The target was a bacterial virulence protein.

Target sequence: MIKSIDHIVLTAQNIEQTITFYCDVLEMQLETFAPPDGSPARQALKFGNQKINLHDAKAPYVPHAKNPTSGAIDICFLSDLSIQEWIKRFGSHNIPIENGPVQKTGATGPLMSIYVRDPDGSLIEISNQI

Starting binder: SLRERMLRRYTRIYWRYMRESIRLQRQLGATEGDSREFKALMKQYLRVAAKIQRVMRIINALRQ

Folding the sequences together gives this model.
Amino acid sequence: MIKSIDHIVLTAQNIEQTITFYCDVLEMQLETFAPPDGSPARQALKFGNQKINLHDAKAPYVPHAKNPTSGAIDICFLSDLSIQEWIKRFGSHNIPIENGPVQKTGATGPLMSIYVRDPDGSLIEISNQI
Amino acid sequence: SLRERMLRRYTRIYWRYMRESIRLQRQLGATEGDSREFKALMKQYLRVAAKIQRVMRIINALRQ
């Protein structure tokens, strides 16, 4: 029986720009890890009990999604930092909010959400449970 | 067509509000979070956000 999502893969056009957005703005933690098969070290973005593995769009690791395309993720992150604090934070980093605050239906109940784009145009929703 | 002209008009209105939204966001980013000034700016920002959402609904309806 499926329990939860452990990780997903994000294909980035520019790994360094992606790390800057997810780590400096969203405050995820960068992890560098060595695969057990001796392949070169890889990078992931950690948050809570989950992670996002990074692939370079110029050379995606095998195996990969059929279409390992940058800008193709549409994902919602939950946060305990208030939406007003997020609006201030994105303003401080010159990241436009494309939509919100707006109420949405989440997996366990209603959300108050705002939407931004990551460096590749992936749609990022930040939500408070309400 | 009339529909195409209306889509162009509302797209221009959307971007006018979006520019104001971005301006207010930058001001909020530079303002102390529990200040009287921040609360006033947030109120202005939320009013603009509501206008953007109404225009988006009009645009979506025109695309149906």
């Amino acid at each position: 029986m499926i329990k939860s999502i452990d990780h997903i893969v994000l294909t980035a056009q520019n790994i360094e720009q992606t790390i800057t957005f997810y780590c400096d703005v969203l405050e995820m933690q960068l992890e560098t890890f060595a695969p057990p098969d001796g392949s070169p070290a890889r990078q992931a973005l950690k948050f809570g009990n989950q992670k996002i593995n990074l692939h370079d769009a110029k050379a995606p690791y095998v195996p990969h999604a059929k279409n390992p395309t940058s800008g193709a993720i549409d994902i919602c992150f939950l946060s305990d930092l208030s939406i007003q604090e997020w609006i201030k934070r994105f303003g401080s980093h010159n990241i436009p909010i494309e939509n919100g605050p707006v109420q949405k239906t989440g997996a366990t109940g209603p959300l108050m959400s705002i939407y931004v784009r990551d460096p590749d145009g992936s749609l990022i929703e930040i939500s408070n449970q309400i | 067509s009339l529909r195409e002209r209306m889509l162009r008009r509302y797209t221009r209105i959307y971007w006018r509000y979006m520019r104001e939204s971005i301006r207010l966001q930058r001001q909020l980013g530079a303002t102390e979070g529990d200040s009287r000034e921040f609360k006033a700016l947030m109120k202005q920002y939320l009013r603009v956000a509501a206008k953007i959402q109404r225009v988006m609904r009009i645009i979506n309806a025109l695309r149906q």

All structures and binding outcomes described here came from a structure prediction model, not from measurements.

## Candidate 1: Q25→F, F38→V, Y45→D

Swapping Q25→F in the binder's first helix, with F38→V and Y45→D in the second, made binding far less likely by the model. In the starting design, Q25 hydrogen-bonded to the backbone of target I95 and I97, F38 lay against target K88, and Y45 covered target I87. The candidate could not be placed reliably. Putting a charge beside the target's hydrophobic I87 may have been costly, but no swap could be singled out. The starting design remained the reference, the best design so far.

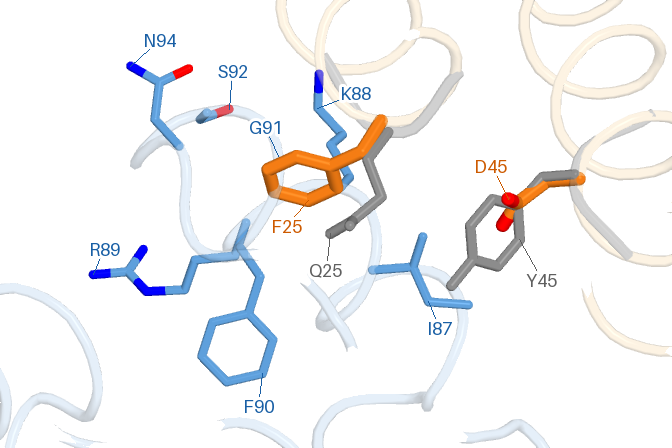
Q25→F and Y45→D, overlaid on the earlier pose near target I87, K88 and G91, with old side chains gray, new ones orange and target residues blue. These views use one predicted model apiece and draw its polar contacts as dashes; the text goes by what most predictions agree on, which may be fewer bonds.

## Candidate 2: I22→T, L28→I, G33→L

With I22→T and L28→I in the first helix and G33→L in the connecting loop, the design was predicted to be more likely to bind. Where glycine had only grazed target K88, L33 rested against target E85 and K88, plausibly covering the nonpolar stems of those charged side chains. Position 28 traded a backbone hydrogen bond to target K88 for packing against it, and T22 mostly let go of target P96. Binder Q53 also moved its hydrogen bond from the target's P101 backbone to N99. The credit could not be divided, and all three swaps entered the reference.

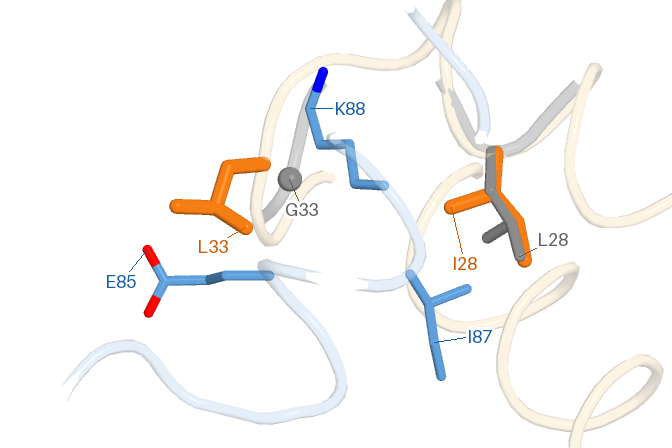
L28→I and G33→L beside target E85, I87 and K88.

## Candidate 3: I28→Q, L33→M, F38→I

The model judged I28→Q, L33→M and F38→I, in and around the loop, far less likely to bind than the reference. All three original side chains had leaned on target K88, and without them no dependable binding arrangement emerged. Their fit around that lysine may have been disrupted. The swaps were dropped.

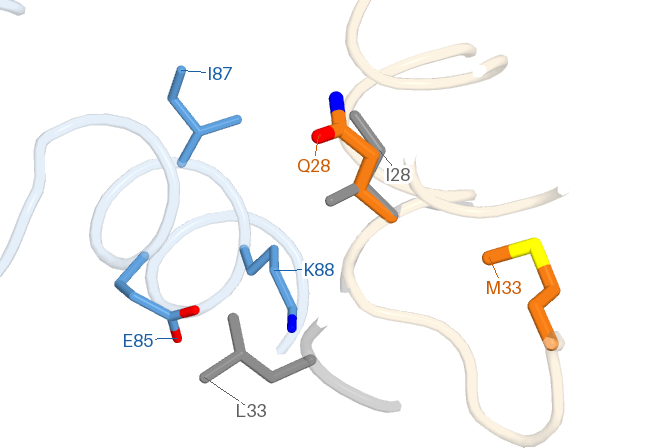
I28→Q and L33→M near target E85, I87 and K88.

## Candidate 4: I28→Q, T31→W, Y45→M

Combining I28→Q, the loop swap T31→W and Y45→M made predicted binding much less likely. In the reference, I28 touched target K88, the T31 backbone hydrogen-bonded to that lysine, and Y45 sat on target I87. The candidate's placement was too uncertain to read contacts from. It shared I28→Q with the previous candidate, which made that swap a suspect without isolating it. The reference stood.

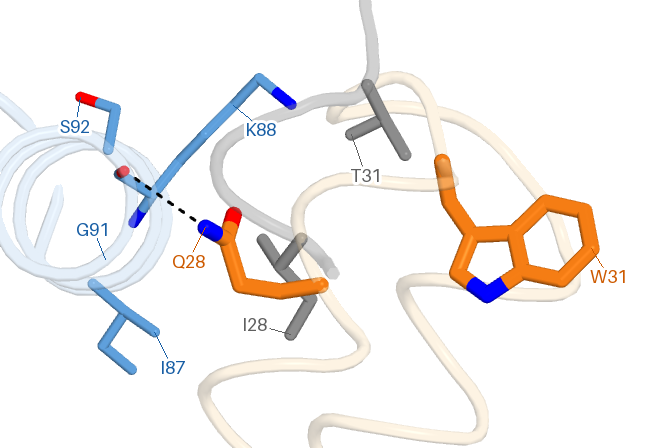
I28→Q and T31→W with target I87, K88, G91 and S92.

## Candidate 5: I52→M

A single swap in the second helix, I52→M, gave a design more likely to bind, by the model. Isoleucine had made no lasting target contact, whereas methionine just reached target I97 and E98. Elsewhere, binder Y14 gained a hydrogen bond to the target's E98 backbone and binder M18 settled against target P96 and I97, although binder Q53 lost its bond to target N99. The flexible methionine may have helped mainly by letting the first helix seat better. It was carried forward.

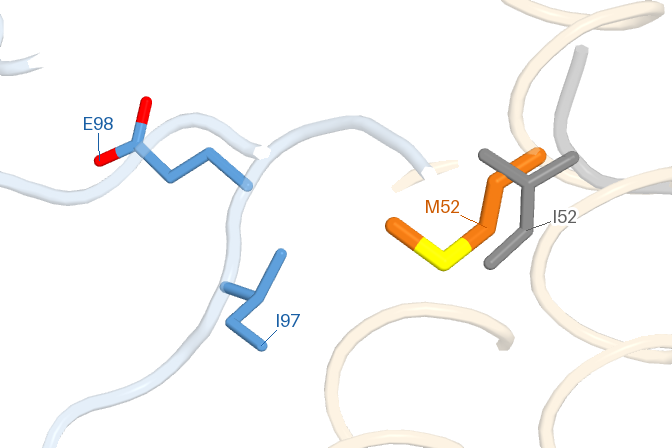
I52→M next to target I97 and E98.

## Candidate 6: Q53→S

Next door, Q53→S raised the computed likelihood of binding. In the reference, glutamine hydrogen-bonded to the backbone of target P101 and touched target V102. Serine gave up those contacts for a hydrogen bond to target N99. A short hydroxyl side chain may have suited this loop because it loses less freedom on bonding than glutamine does. This candidate became the reference.

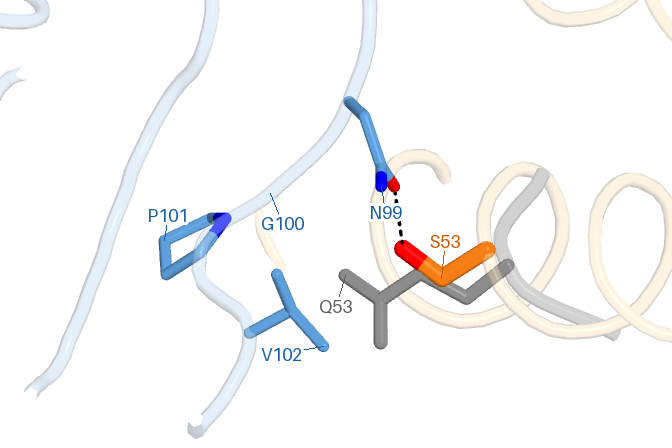
Q53→S along target N99, G100, P101 and V102.

## Candidate 7: R26→N

R26→N in the first helix left the design about as likely to bind, according to the model. Arginine and asparagine each only brushed target G91 and N94, so neither length nor positive charge seemed to contribute much there. The reference kept R26.

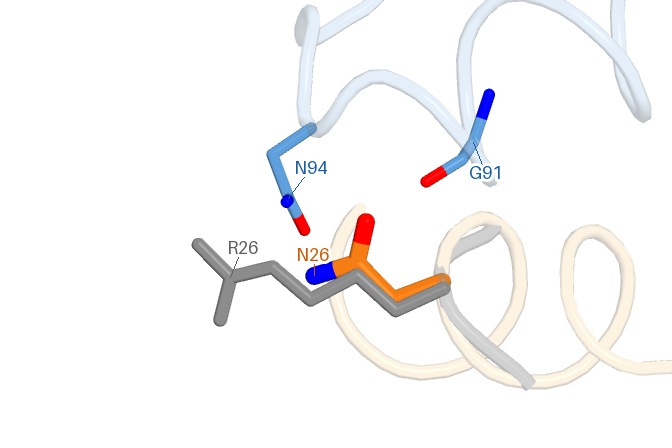
R26→N near target G91 and N94.

## Candidate 8: L33→Y

Predicted binding was no more or less likely after L33→Y in the loop. Tyrosine lay against target E85 and K88, as leucine had. The site apparently accepted either an aliphatic or an aromatic surface, and the larger ring added no new partner. L33 stayed.

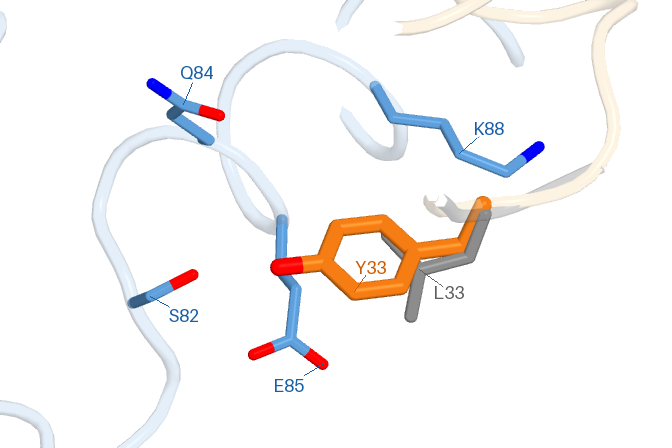
L33→Y beside target Q84, E85 and K88.

## Candidate 9: Q25→K

By the model, Q25→K made the design far less likely to bind. Glutamine had hydrogen-bonded to the backbone of target I95 and I97. Lysine kept only the I95 bond, while adding contact with target F90 and P96. An amide can both donate and accept hydrogen bonds, but lysine only donates, and its charge is expensive to remove from water. Partly burying that charge was a plausible cause of the drop, despite the extra packing. Q25 was retained.

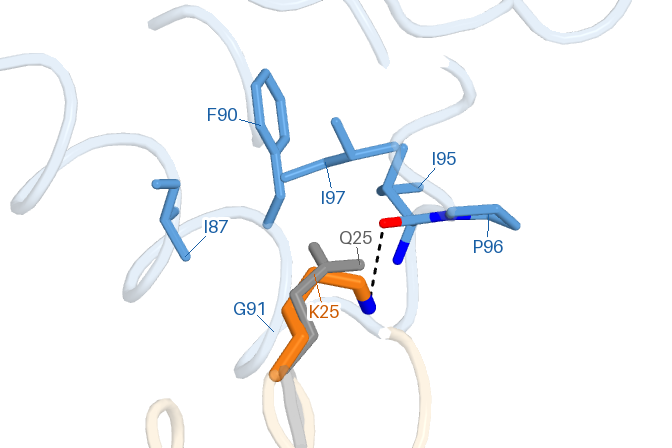
Q25→K among target F90, G91, I95, P96 and I97.

## Candidate 10: Y45→F

Removing a hydroxyl with Y45→F left the modelled chance of binding essentially unchanged. Either ring covered target I87, which suggested that the hydrophobic ring was the useful part of this residue. The reference kept its tyrosine.

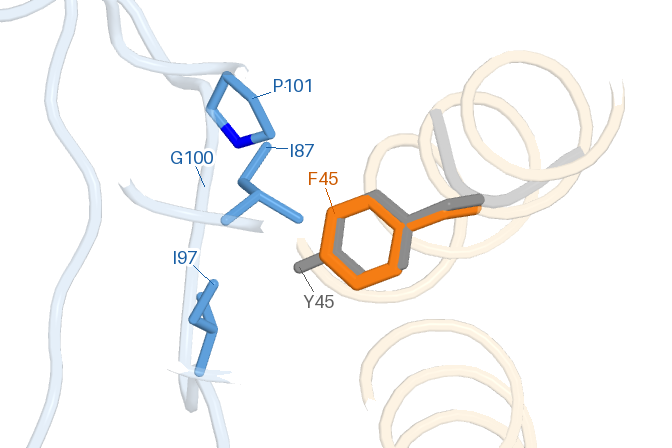
Y45→F with target I87, I97, G100 and P101.

## Candidate 11: W15→E, M18→L, T31→S

The candidate carrying W15→E and M18→L in the first helix, plus T31→S in the loop, was predicted to be about as likely to bind as the reference. Position 15 had no persistent target contact either way. S31 preserved the hydrogen bond to target K88, understandably, since it came from the binder's backbone. L18 only skimmed target I97 and E98, where methionine had fitted against P96 through E98, while binder I28 gained contact with target I87. Small gains and losses may have cancelled, and none of the swaps was kept.

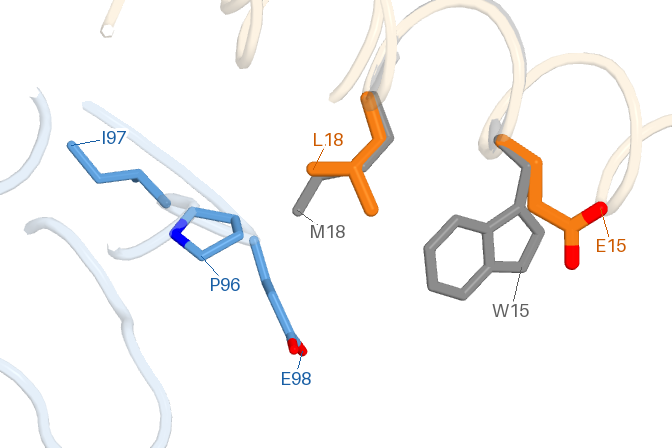
M18→L and W15→E with target P96, I97 and E98.

## Candidate 12: F38→S, M42→Y, A49→Q

Together, F38→S, M42→Y and A49→Q in the second helix made binding far less likely in the prediction. F38 had spanned target Q84 and K88, but serine scarcely reached Q84. Y42 retained methionine's contacts with target Q84 and I87. Binder Q49 and Y45 gained hydrogen bonds to the target's G100 backbone, while binder S53 lost its bond to target N99. Loss of the F38 ring was a reasonable explanation, though the bulkier residues at 42 and 49 could also have disturbed the fit. The reference was unchanged.

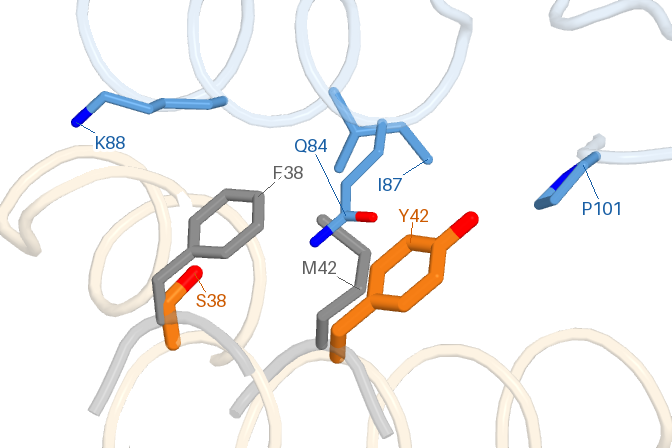
M42→Y and F38→S near target Q84, I87 and K88.

## Candidate 13: G29→L

G29→L, at the end of the first helix, sharply lowered the computed likelihood of binding. The glycine backbone had hydrogen-bonded to target K88 and S92, and leucine replaced the S92 bond with packing. Binder Q25 lost its hold on target I97 and binder L33 came off target K88, despite new hydrogen bonds from binder Q25 to target I87 and from binder I28 to target K88. The added side chain probably shifted the binder where the helices approached closely. Glycine stayed.

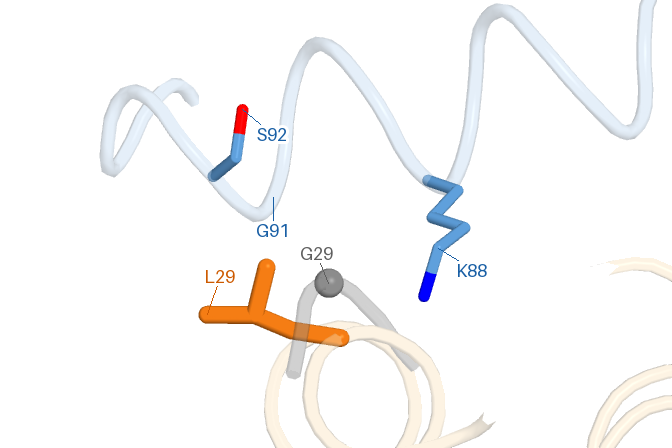
G29→L facing target K88, G91 and S92.

## Candidate 14: L46→W

With L46→W in the second helix, the design was less likely to bind, by the model. Tryptophan kept leucine's contact with target P101 and also reached target M112, so the contacts did not explain the decline. The large ring may simply have been awkward to accommodate. It was not adopted.

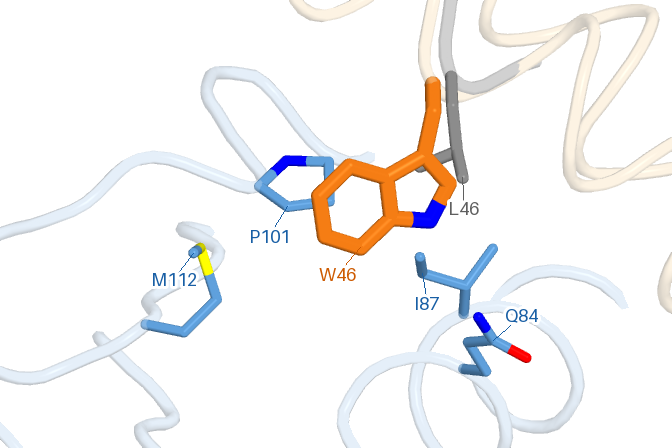
L46→W near target P101 and M112.

## Candidate 15: E32→F, F38→K, S53→V

Binding became far less likely in the model when E32→F in the loop was combined with F38→K and S53→V. In the reference, E32 had only glancing contact with target K88, F38 lay across target Q84 and K88, and S53 bonded to target N99. The candidate yielded no trustworthy complex. Lysine at 38 might have repelled target K88, and valine lacks serine's hydroxyl, but the effects could not be separated. All three swaps were discarded.

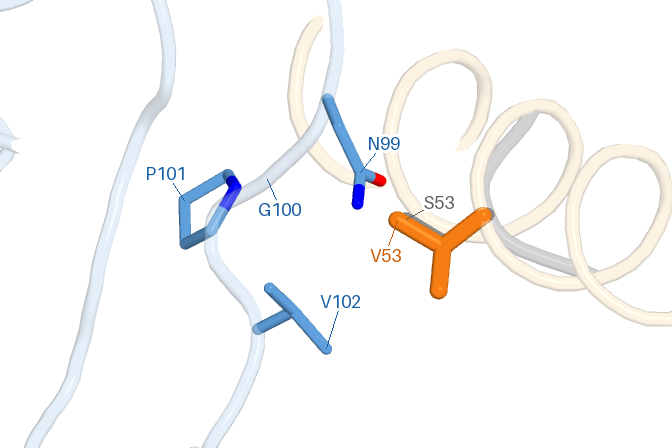
S53→V, overlaid on the earlier pose beside target N99 through V102.

## Candidate 16: Q25→S

After Q25→S, the model found the design about as likely to bind as the reference. Serine lost glutamine's hydrogen bonds to the target's I95 and I97 backbone and made only faint contact with target I87 and G91. Binder G29 lost its bond to target S92, while binder Y45 gained one to the target's G100 backbone, perhaps in compensation. Glutamine's bonds thus appeared dispensable, which pointed to charge or bulk as the trouble with lysine. The reference kept Q25.

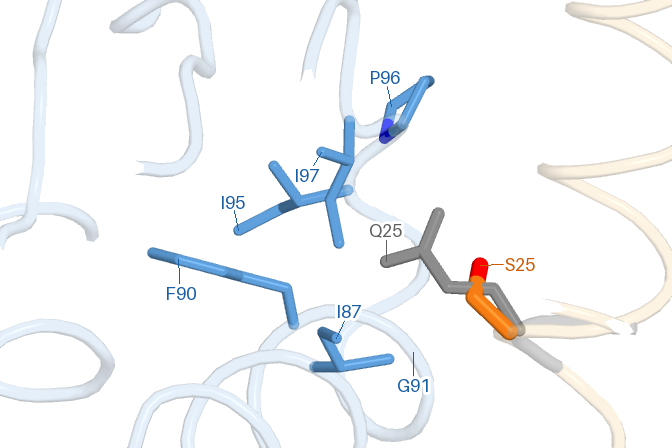
Q25→S among target I87, G91, I95 and I97.

## The best design and what the target favored

Candidate 6 was the best overall, carrying I22→T, L28→I, G33→L, I52→M and Q53→S. By the model, it was far more likely to bind than the starting design, and its interface was predicted with confidence.

Final binder: SLRERMLRRYTRIYWRYMRESTRLQRQIGATELDSREFKALMKQYLRVAAKMSRVMRIINALRQ

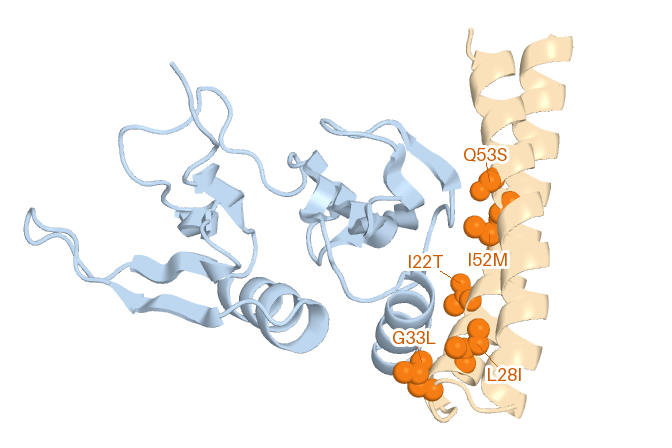
The whole final complex, with the target pale blue, the binder pale orange and side chains that differ from the start as orange spheres.

On the target's helix, the predictions favored surrounding K88 with nonpolar side chains from binder I28, L33 and F38, plus backbone hydrogen bonds from binder G29 and T31. Position 29 did much better as glycine than as leucine, while 33 accepted leucine or tyrosine. Every candidate that replaced F38 did far worse, although each carried other swaps too. Binder M42 and an aromatic ring at 45, tyrosine or phenylalanine, covered target I87.

Along the target's loop, the favored design had methionines at binder positions 18 and 52 near target I97 and E98, with binder Y14 bonded to the E98 backbone. It met target N99 with a small hydroxyl at 53 and the side chain of M56, and target P101 with leucine at 46. Binder position 25 accepted the neutral polar glutamine or serine.

The clearest things to avoid, by these predictions, were lysine at 25, bulk at 29 and, less severely, tryptophan at 46. Each added some contact with the target and still made predicted binding less likely.